Student: The target is large ribosomal subunit protein uL16c from Euglena longa: MLKPKKTKFHKYHRGKIKGKIYDNVNFGEFALQSLEFGWITSKQIEAIRKVITRYSKKGGKLWIRIFPDKPITFRPAETRMGSGKGNVEYWVAVIKPGKIICEISGIPNSISKYCLKIAGYKLPVKTKILYKN

The starting binder is a nanobody, numbered sequentially along its chain: QVQLVESGGGLAKPGGSLRLSCVATGTSFRIIAAGWYRQAPGKDRELVAEIFPDGSTEYADSVKGRFTISRDDAKNAVYLQMSDLKSEDTAVYYCNIAVLGGSSYRGDPGEYWGQGTRVTVSS

Backbone model:
Amino acid sequence: MLKPKKTKFHKYHRGKIKGKIYDNVNFGEFALQSLEFGWITSKQIEAIRKVITRYSKKGGKLWIRIFPDKPITFRPAETRMGSGKGNVEYWVAVIKPGKIICEISGIPNSISKYCLKIAGYKLPVKTKILYKN
Amino acid sequence: QVQLVESGGGLAKPGGSLRLSCVATGTSFRIIAAGWYRQAPGKDRELVAEIFPDGSTEYADSVKGRFTISRDDAKNAVYLQMSDLKSEDTAVYYCNIAVLGGSSYRGDPGEYWGQGTRVTVSS
């Protein structure tokens, strides 16, 4: 019977990897991965789509791996009533370090690296480029 | 259609220097990425150096600090300055450029390779 009894030592490292995820390139040849926790707005997602479309044509494909499902609301400070709902001002995707933001294929390798670099500049988090190998 | 003209290869002694040149000619294109790859006998082709329009570069670990890539967009030229050459640098070196067509920034991407330039470093 296989059991995890060998771990009598219970020294937990204080959350050094807490909030980090391990994600893999699933669809494309190149991917853009976040190195930081952050919020990425739907506007920023459209900005990276626009950048990548500029460098792709009929053969290029883009997969967005994040979705802005978190509403950000604002309630004016002059409103002290408890139960009033704020209006949704914008939507964000909540991103942990290690999350793949997007993937691409069908674009020459050198151009893929460059367009993902430019796309990374449109984002509020540090990123790196991954290769599916 | 784009054509590449490579030059600058040949024989060198260990510790010596060579400068490879690659000039792209043709109509209605813009260079997006340019670089050099090399292939030693019995080995796979590997990236040596690459340069992008913003001046950023990538180098293979084995050549960092010894090789410098540069580009001159007015001449559509890419250069590889090789210094402190080692026998392990012996290979055929290939220029690689990736372009967009010249009618707009949304032209189809294209990729071109040079015919290869032999570099021999012998002790």

Where do they meet?

Tutor: The target site includes helical residues Arg54, Tyr55, Ser110, Ile111, Lys113, Tyr114, Lys117, Ile118 and Tyr121, plus loop residues Lys57, Lys58 and Pro108. The nanobody's CDR1 lies against Tyr55, Ser110, Ile111 and Tyr114, CDR2 against Lys113, Tyr114 and Lys117, and CDR3 against Tyr55, Lys57, Pro108 and Ile111. All structures and binding outcomes here are computed, and none has been measured. Each variant is compared with its parent, the best design so far.

Student: What does Ala98Gly/Arg106Asp do? In CDR3, Ala98 rests on target Ile111, and Arg106 makes a backbone hydrogen bond to target Lys57.

Tutor: It is predicted to strengthen binding and becomes the parent. Gly98 only grazes target Ser110 and Ile111, and Asp106 grazes Lys57. Removing a positive charge beside that lysine may help, though neither mutation is tested alone.

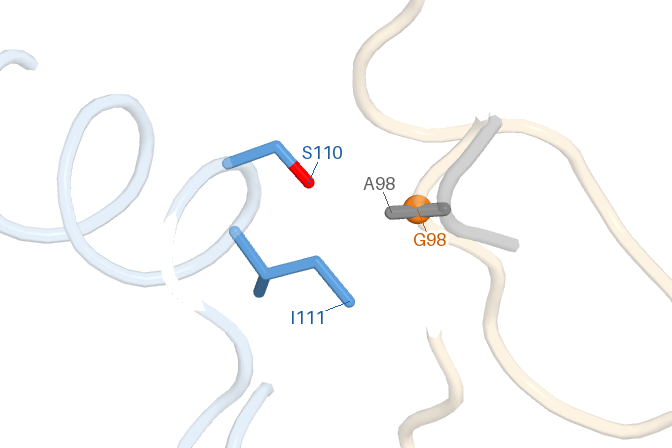
Ala98Gly beside target Ser110 and Ile111, with the old side chain gray, the new orange and target residues blue. Each close-up shows one of several predicted models, with close polar atoms joined by dashes; only those that persist from model to model count as bonds in the text.

Student: And Leu100Asn/Pro109Asp? These CDR3 residues sit on target Tyr55 and Pro108, respectively.

Tutor: That brings a large predicted loss. Asn100 hardly reaches Tyr55, and Asp109 has no consistent contact. Both polar replacements give up nonpolar packing, which probably explains it.

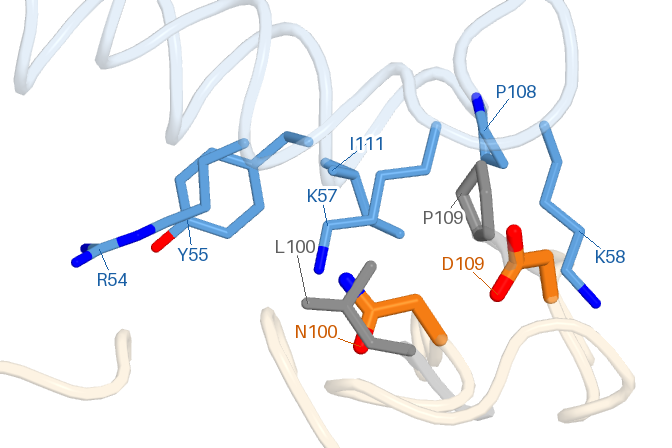
Leu100Asn/Pro109Asp with target residues including Tyr55, Lys57 and Pro108.

Student: How about Asp54Ser/Gly107Glu? Asp54 in CDR2 brushes target Tyr114, Lys117 and Tyr121, while Gly107 in CDR3 brushes Lys57.

Tutor: It scores below the parent. Ser54 loses steady contact, and Glu107 only skims target Arg54 and Lys57. Losing an acid near Lys117 may cost something, even though binder Glu58 now pairs with that lysine.

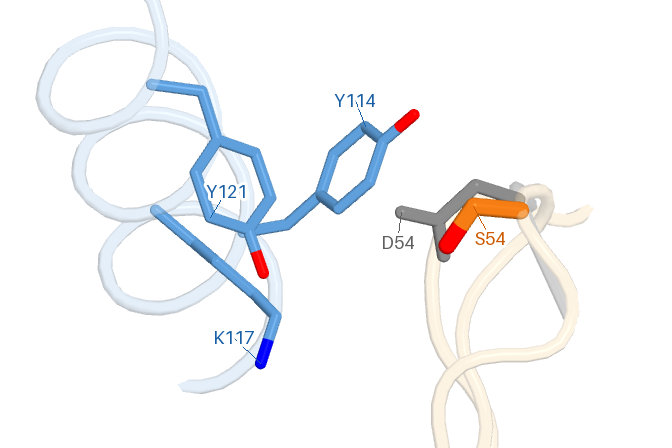
Asp54Ser near target Tyr114, Lys117 and Tyr121.

Student: What about Pro53Val/Gly98Leu? Pro53 in CDR2 leans on target Tyr114, and Gly98 lies lightly against Ser110 and Ile111.

Tutor: Predicted binding weakens sharply, and no reliable bound arrangement emerges. Leucine might crowd the space at 98, but there are no trustworthy contacts to confirm that.

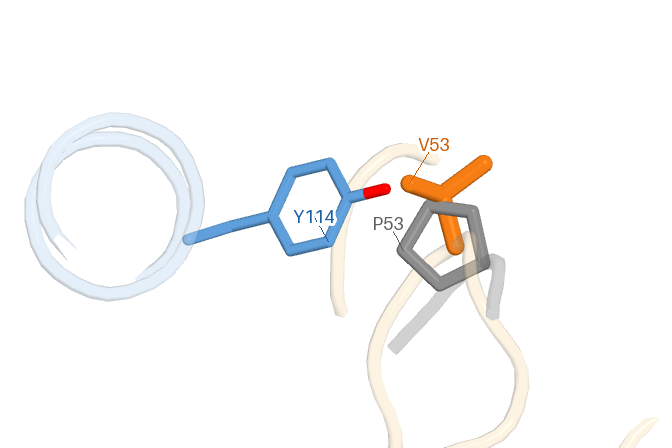
Pro53Val, laid onto the parent's pose, beside target Tyr114.

Student: Take Ala33Leu/Asp54Glu. Ala33 in CDR1 touches target Ser110, and Asp54 has its faint contacts around Lys117.

Tutor: It scores about level, so the parent stays. Leu33 reaches target Lys113 as well as Ser110, and the longer Glu54 forms a salt bridge with Lys117. Binder Phe52 and Pro109 shift to different partners, so gains and losses may cancel.

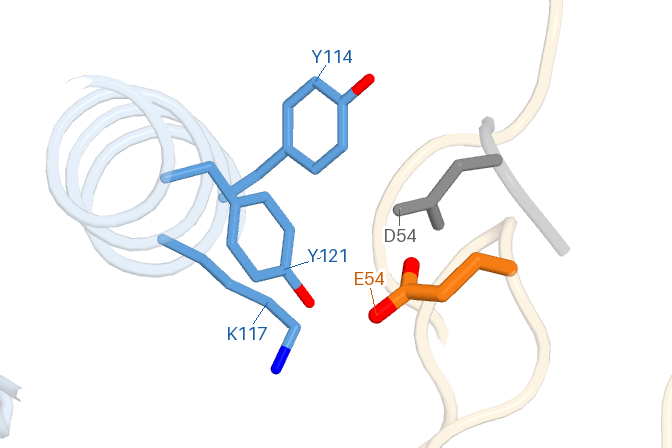
Asp54Glu among target Tyr114, Lys117 and Tyr121.

Student: How does Pro53Ser/Gly98Ala/Gly102Leu fare? Pro53 contacts target Tyr114, Gly98 skims Ser110 and Ile111, and Gly102 in CDR3 has no regular partner.

Tutor: It is predicted to weaken binding. Ser53 keeps little contact with Tyr114, while Ala98 and Leu102 add nothing. Binder Ala33 and Pro109 also slip off target Ser110 and Pro108. The lost packing plausibly outweighs some new polar contacts in CDR2.

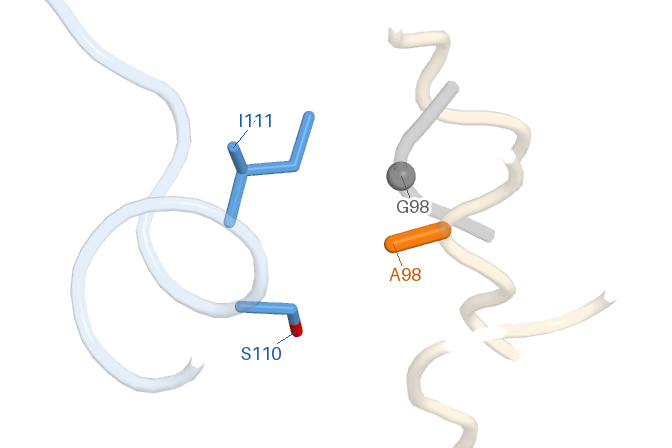
Gly98Ala next to target Ser110 and Ile111.

Student: And Ser56Ala/Gly98Ser? The binder's Ser56, in CDR2, hydrogen bonds to target Lys117, and Gly98 sits by Ser110 and Ile111.

Tutor: This variant scores below the parent. Ser98 settles against Ile111, but Ala56 lacks the hydroxyl for that hydrogen bond, and binder Phe52 leaves target Lys113. Either loss could be responsible.

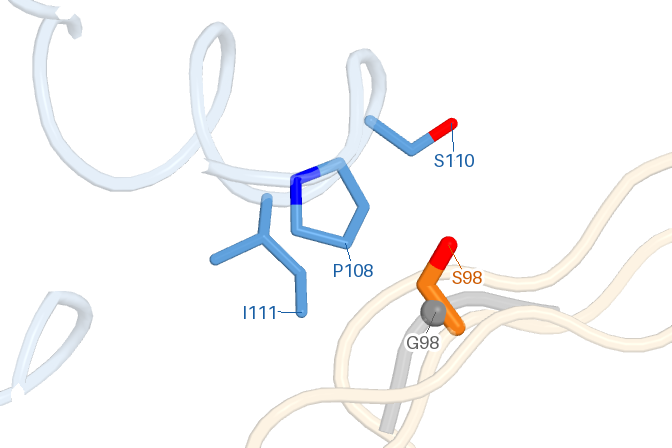
Gly98Ser with target Pro108, Ser110 and Ile111.

Student: What happens with Asp108Glu/Pro109Arg? In CDR3, Asp108 just reaches target Lys58, and Pro109 lies on target Pro108.

Tutor: The result is a predicted loss. Glu108 finds no lasting partner, and Arg109 moves to target Ser56 and Lys57. That trades the proline contact for a positive charge beside a lysine, probably a poor exchange.

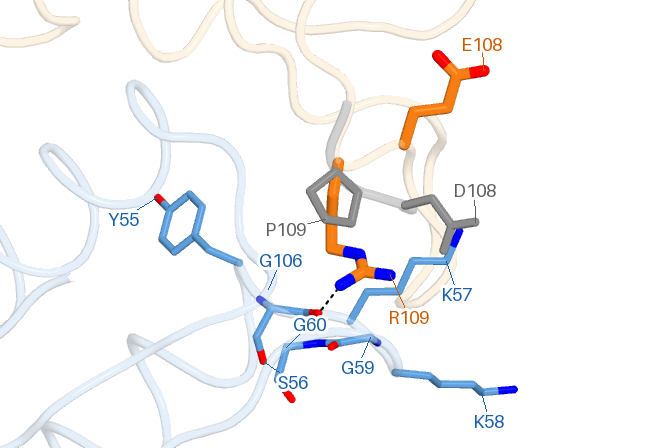
Asp108Glu/Pro109Arg by the target stretch from Tyr55 to Gly60.

Student: What of Asp108Tyr/Pro109Ile, replacing those same neighbors of target Lys58 and Pro108?

Tutor: It also scores below the parent. Tyr108 makes no steady contact. Ile109 packs against target Pro108 and Tyr55, but binder Leu100 loses Tyr55, so the isoleucine may merely displace it. A new salt bridge from binder Asp106 to Lys58 apparently does not compensate.

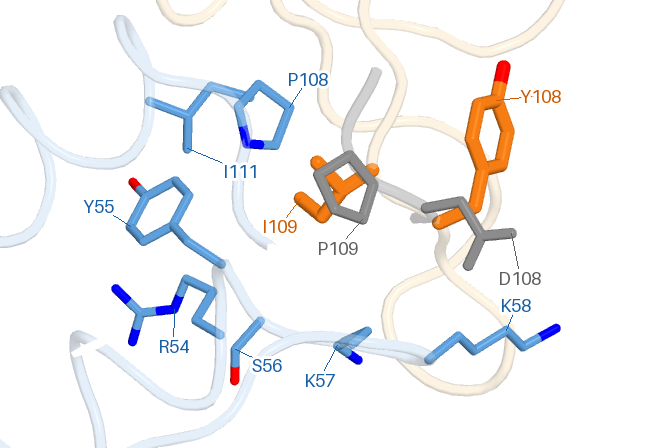
Asp108Tyr/Pro109Ile with target residues including Tyr55, Lys58 and Pro108.

Student: Consider Phe52Leu/Leu100Val. Phe52 in CDR2 lies against target Lys113 and Tyr114, and Leu100 against Tyr55.

Tutor: It scores far below the parent, with no dependable placement on the target. A flat ring can cover both a tyrosine and a lysine's carbon chain, which leucine may do less well. The shorter Val100 could contribute too.

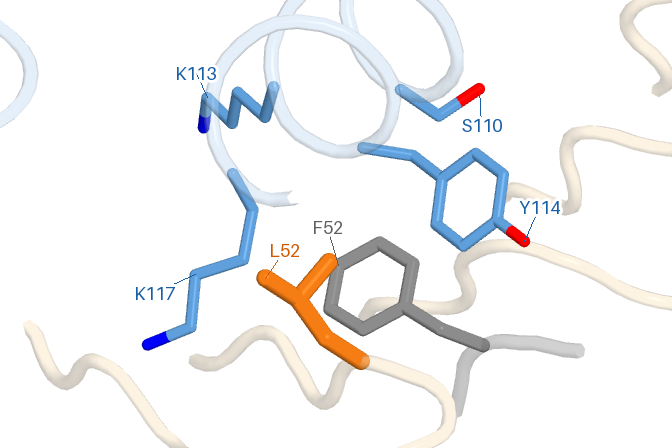
Phe52Leu near target Ser110, Lys113, Tyr114 and Lys117.

Student: And Pro53Arg/Gly110Glu? Pro53 rests on target Tyr114, while Gly110 in CDR3 brushes target Pro108 and Ile111.

Tutor: This is a predicted gain, and both mutations carry forward. Arg53 keeps the Tyr114 contact, and Glu110 remains peripheral. Elsewhere, binder Tyr37 hydrogen bonds to target Lys113, Phe52 adds Lys117, and Asp54 settles on Tyr114. A closer fit along this helix may explain it, though the mutations' shares are unknown.

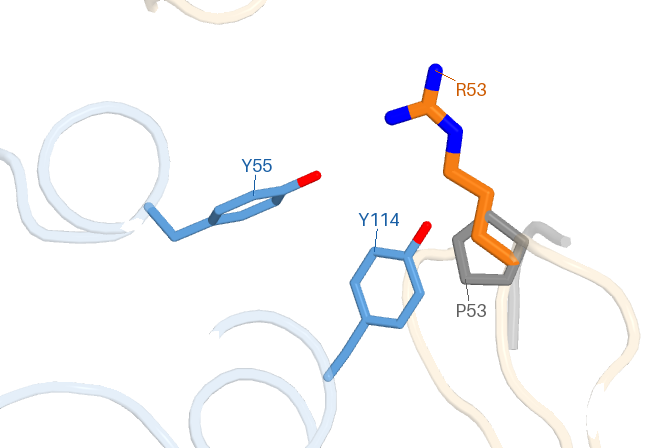
Pro53Arg beside target Tyr55 and Tyr114.

Student: What about Phe52His/Tyr105Ile? Phe52 now spans target Lys113, Tyr114 and Lys117, and Tyr105 in CDR3 grazes Arg54.

Tutor: Predicted binding falls steeply, and the complex has no convincing arrangement. Histidine is smaller and more polar than phenylalanine. Since Tyr105 touches so little, position 52 is the likelier cause.

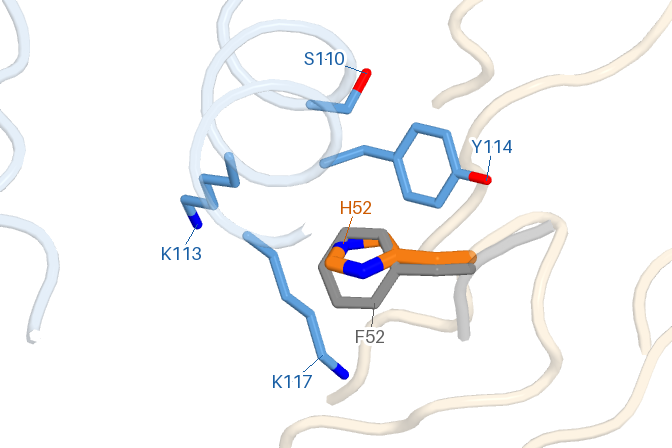
Phe52His with target Ser110, Lys113, Tyr114 and Lys117.

Student: How does Ile97Leu/Leu100Asn do? Ile97 in CDR3 skims target Ser110, and Leu100 sits on Tyr55.

Tutor: It is predicted to weaken binding greatly. Leu97 makes the same faint contact, Asn100 again largely loses Tyr55, and binder Phe52 leaves target Lys117. Both Asn100 variants fare badly, suggesting that its amide suits this ring poorly.

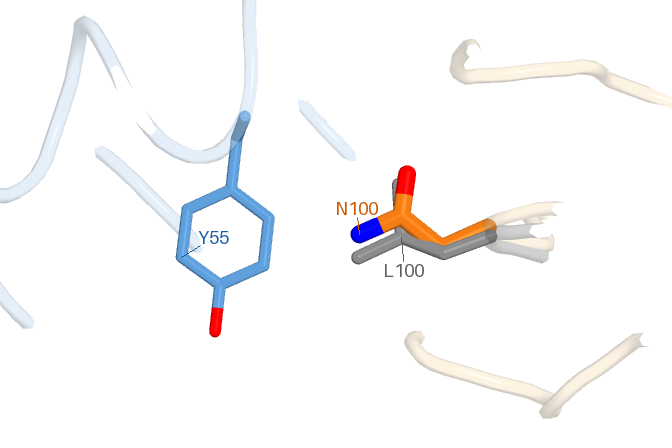
Leu100Asn beside target Tyr55.

Student: And Glu58Asp/Tyr105Asp/Glu110Phe? Binder Glu58 in CDR2 lightly touches target Lys117, Tyr105 grazes Arg54, and Glu110 grazes Pro108 and Ile111.

Tutor: Predicted binding is essentially unchanged, and the parent stays. Each replacement keeps the same marginal contacts, while binder Gly98 gains a backbone hydrogen bond to target Ser110. These edge positions seem tolerant, which hints that Arg53 mattered more than Glu110 earlier.

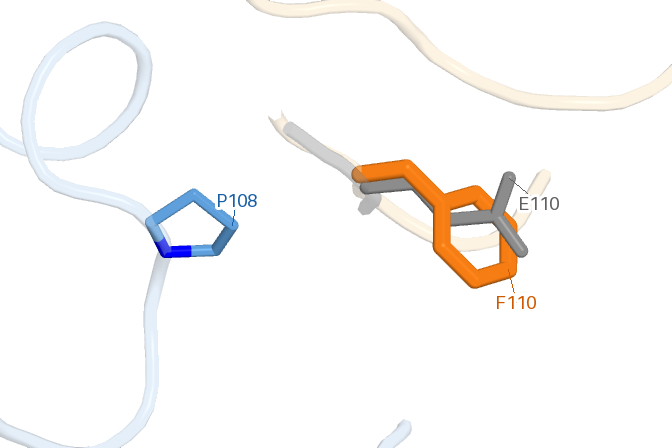
Glu110Phe near target Pro108.

Student: What does Ile32Leu/Asp54Glu/Leu100Thr do? Ile32 in CDR1 nestles among target Tyr55, Ile111 and Tyr114, Asp54 rests on Tyr114, and Leu100 on Tyr55.

Tutor: It scores above the parent and replaces it. Leu32 and Thr100 keep those partners. Glu54 extends to target Ile118 and Tyr121, hydrogen bonding to the latter, and binder Glu111 gains a hydrogen bond to target Ser110. The longer reach may help, but Glu54 brought no gain alongside Leu33, so it cannot take sole credit.

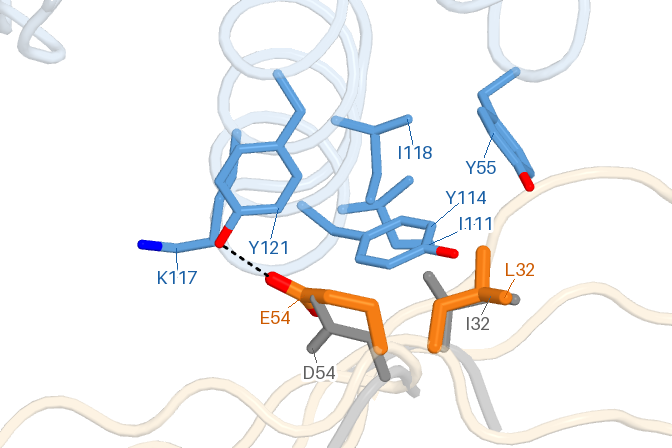
Ile32Leu/Asp54Glu with target Tyr55, Ile111, Tyr114, Lys117, Ile118 and Tyr121.

Student: And Ser56Thr/Gly98Asp/Asp108Gly? Binder Ser56 brushes target Lys117 and Tyr121, Gly98 brushes Ser110 and Ile111, and Asp108 now forms a salt bridge with Lys58.

Tutor: That gives a large predicted loss, without a credible bound structure. Gly108 cannot form the salt bridge, and Asp98 would put a charge beside nonpolar Ile111. Either might be to blame.

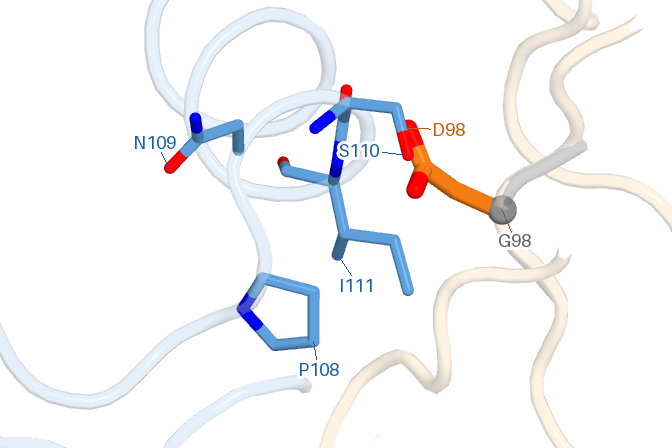
Gly98Asp, laid onto the parent's pose, near target Pro108, Asn109, Ser110 and Ile111.

Student: Which design is best overall?

Tutor: The one carrying Ile32Leu/Pro53Arg/Asp54Glu/Ala98Gly/Leu100Thr/Arg106Asp/Gly110Glu. It scores far above the start, and its predicted interface has moderate confidence: QVQLVESGGGLAKPGGSLRLSCVATGTSFRILAAGWYRQAPGKDRELVAEIFREGSTEYADSVKGRFTISRDDAKNAVYLQMSDLKSEDTAVYYCNIGVTGGSSYDGDPEEYWGQGTRVTVSS

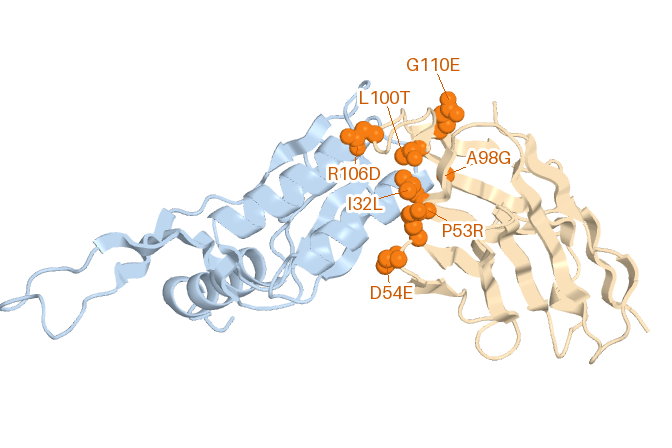
The final complex, with the target pale blue, the binder pale orange and side chains that differ from the start as orange spheres.

Student: So what does this target want from a binder?

Tutor: The predictions favor close packing on its tyrosines, with acids around its lysines, although every variant combines mutations, so individual roles are inferred. Binder position 32 suits an aliphatic side chain among target Tyr55, Ile111 and Tyr114. Position 52 suits phenylalanine across Lys113, Tyr114 and Lys117. Arginine or proline at 53 covers Tyr114, leucine or threonine at 100 covers Tyr55, and proline at 109 meets target Pro108.

Around that core, binder Glu50, Glu58, Asp106 and Asp108 pair with target Lys113, Lys117, Lys57 and Lys58, respectively. Binder Glu54 hydrogen bonds to target Tyr121, and Glu111 to Ser110.

The predictions lean against replacing binder Phe52, Asp108 or Pro109, putting asparagine at 100, or enlarging Gly98. They also discourage adding acids indiscriminately: despite the target's many lysines, variants with aspartate at 98 or 109, facing nonpolar surface, score far below their parents.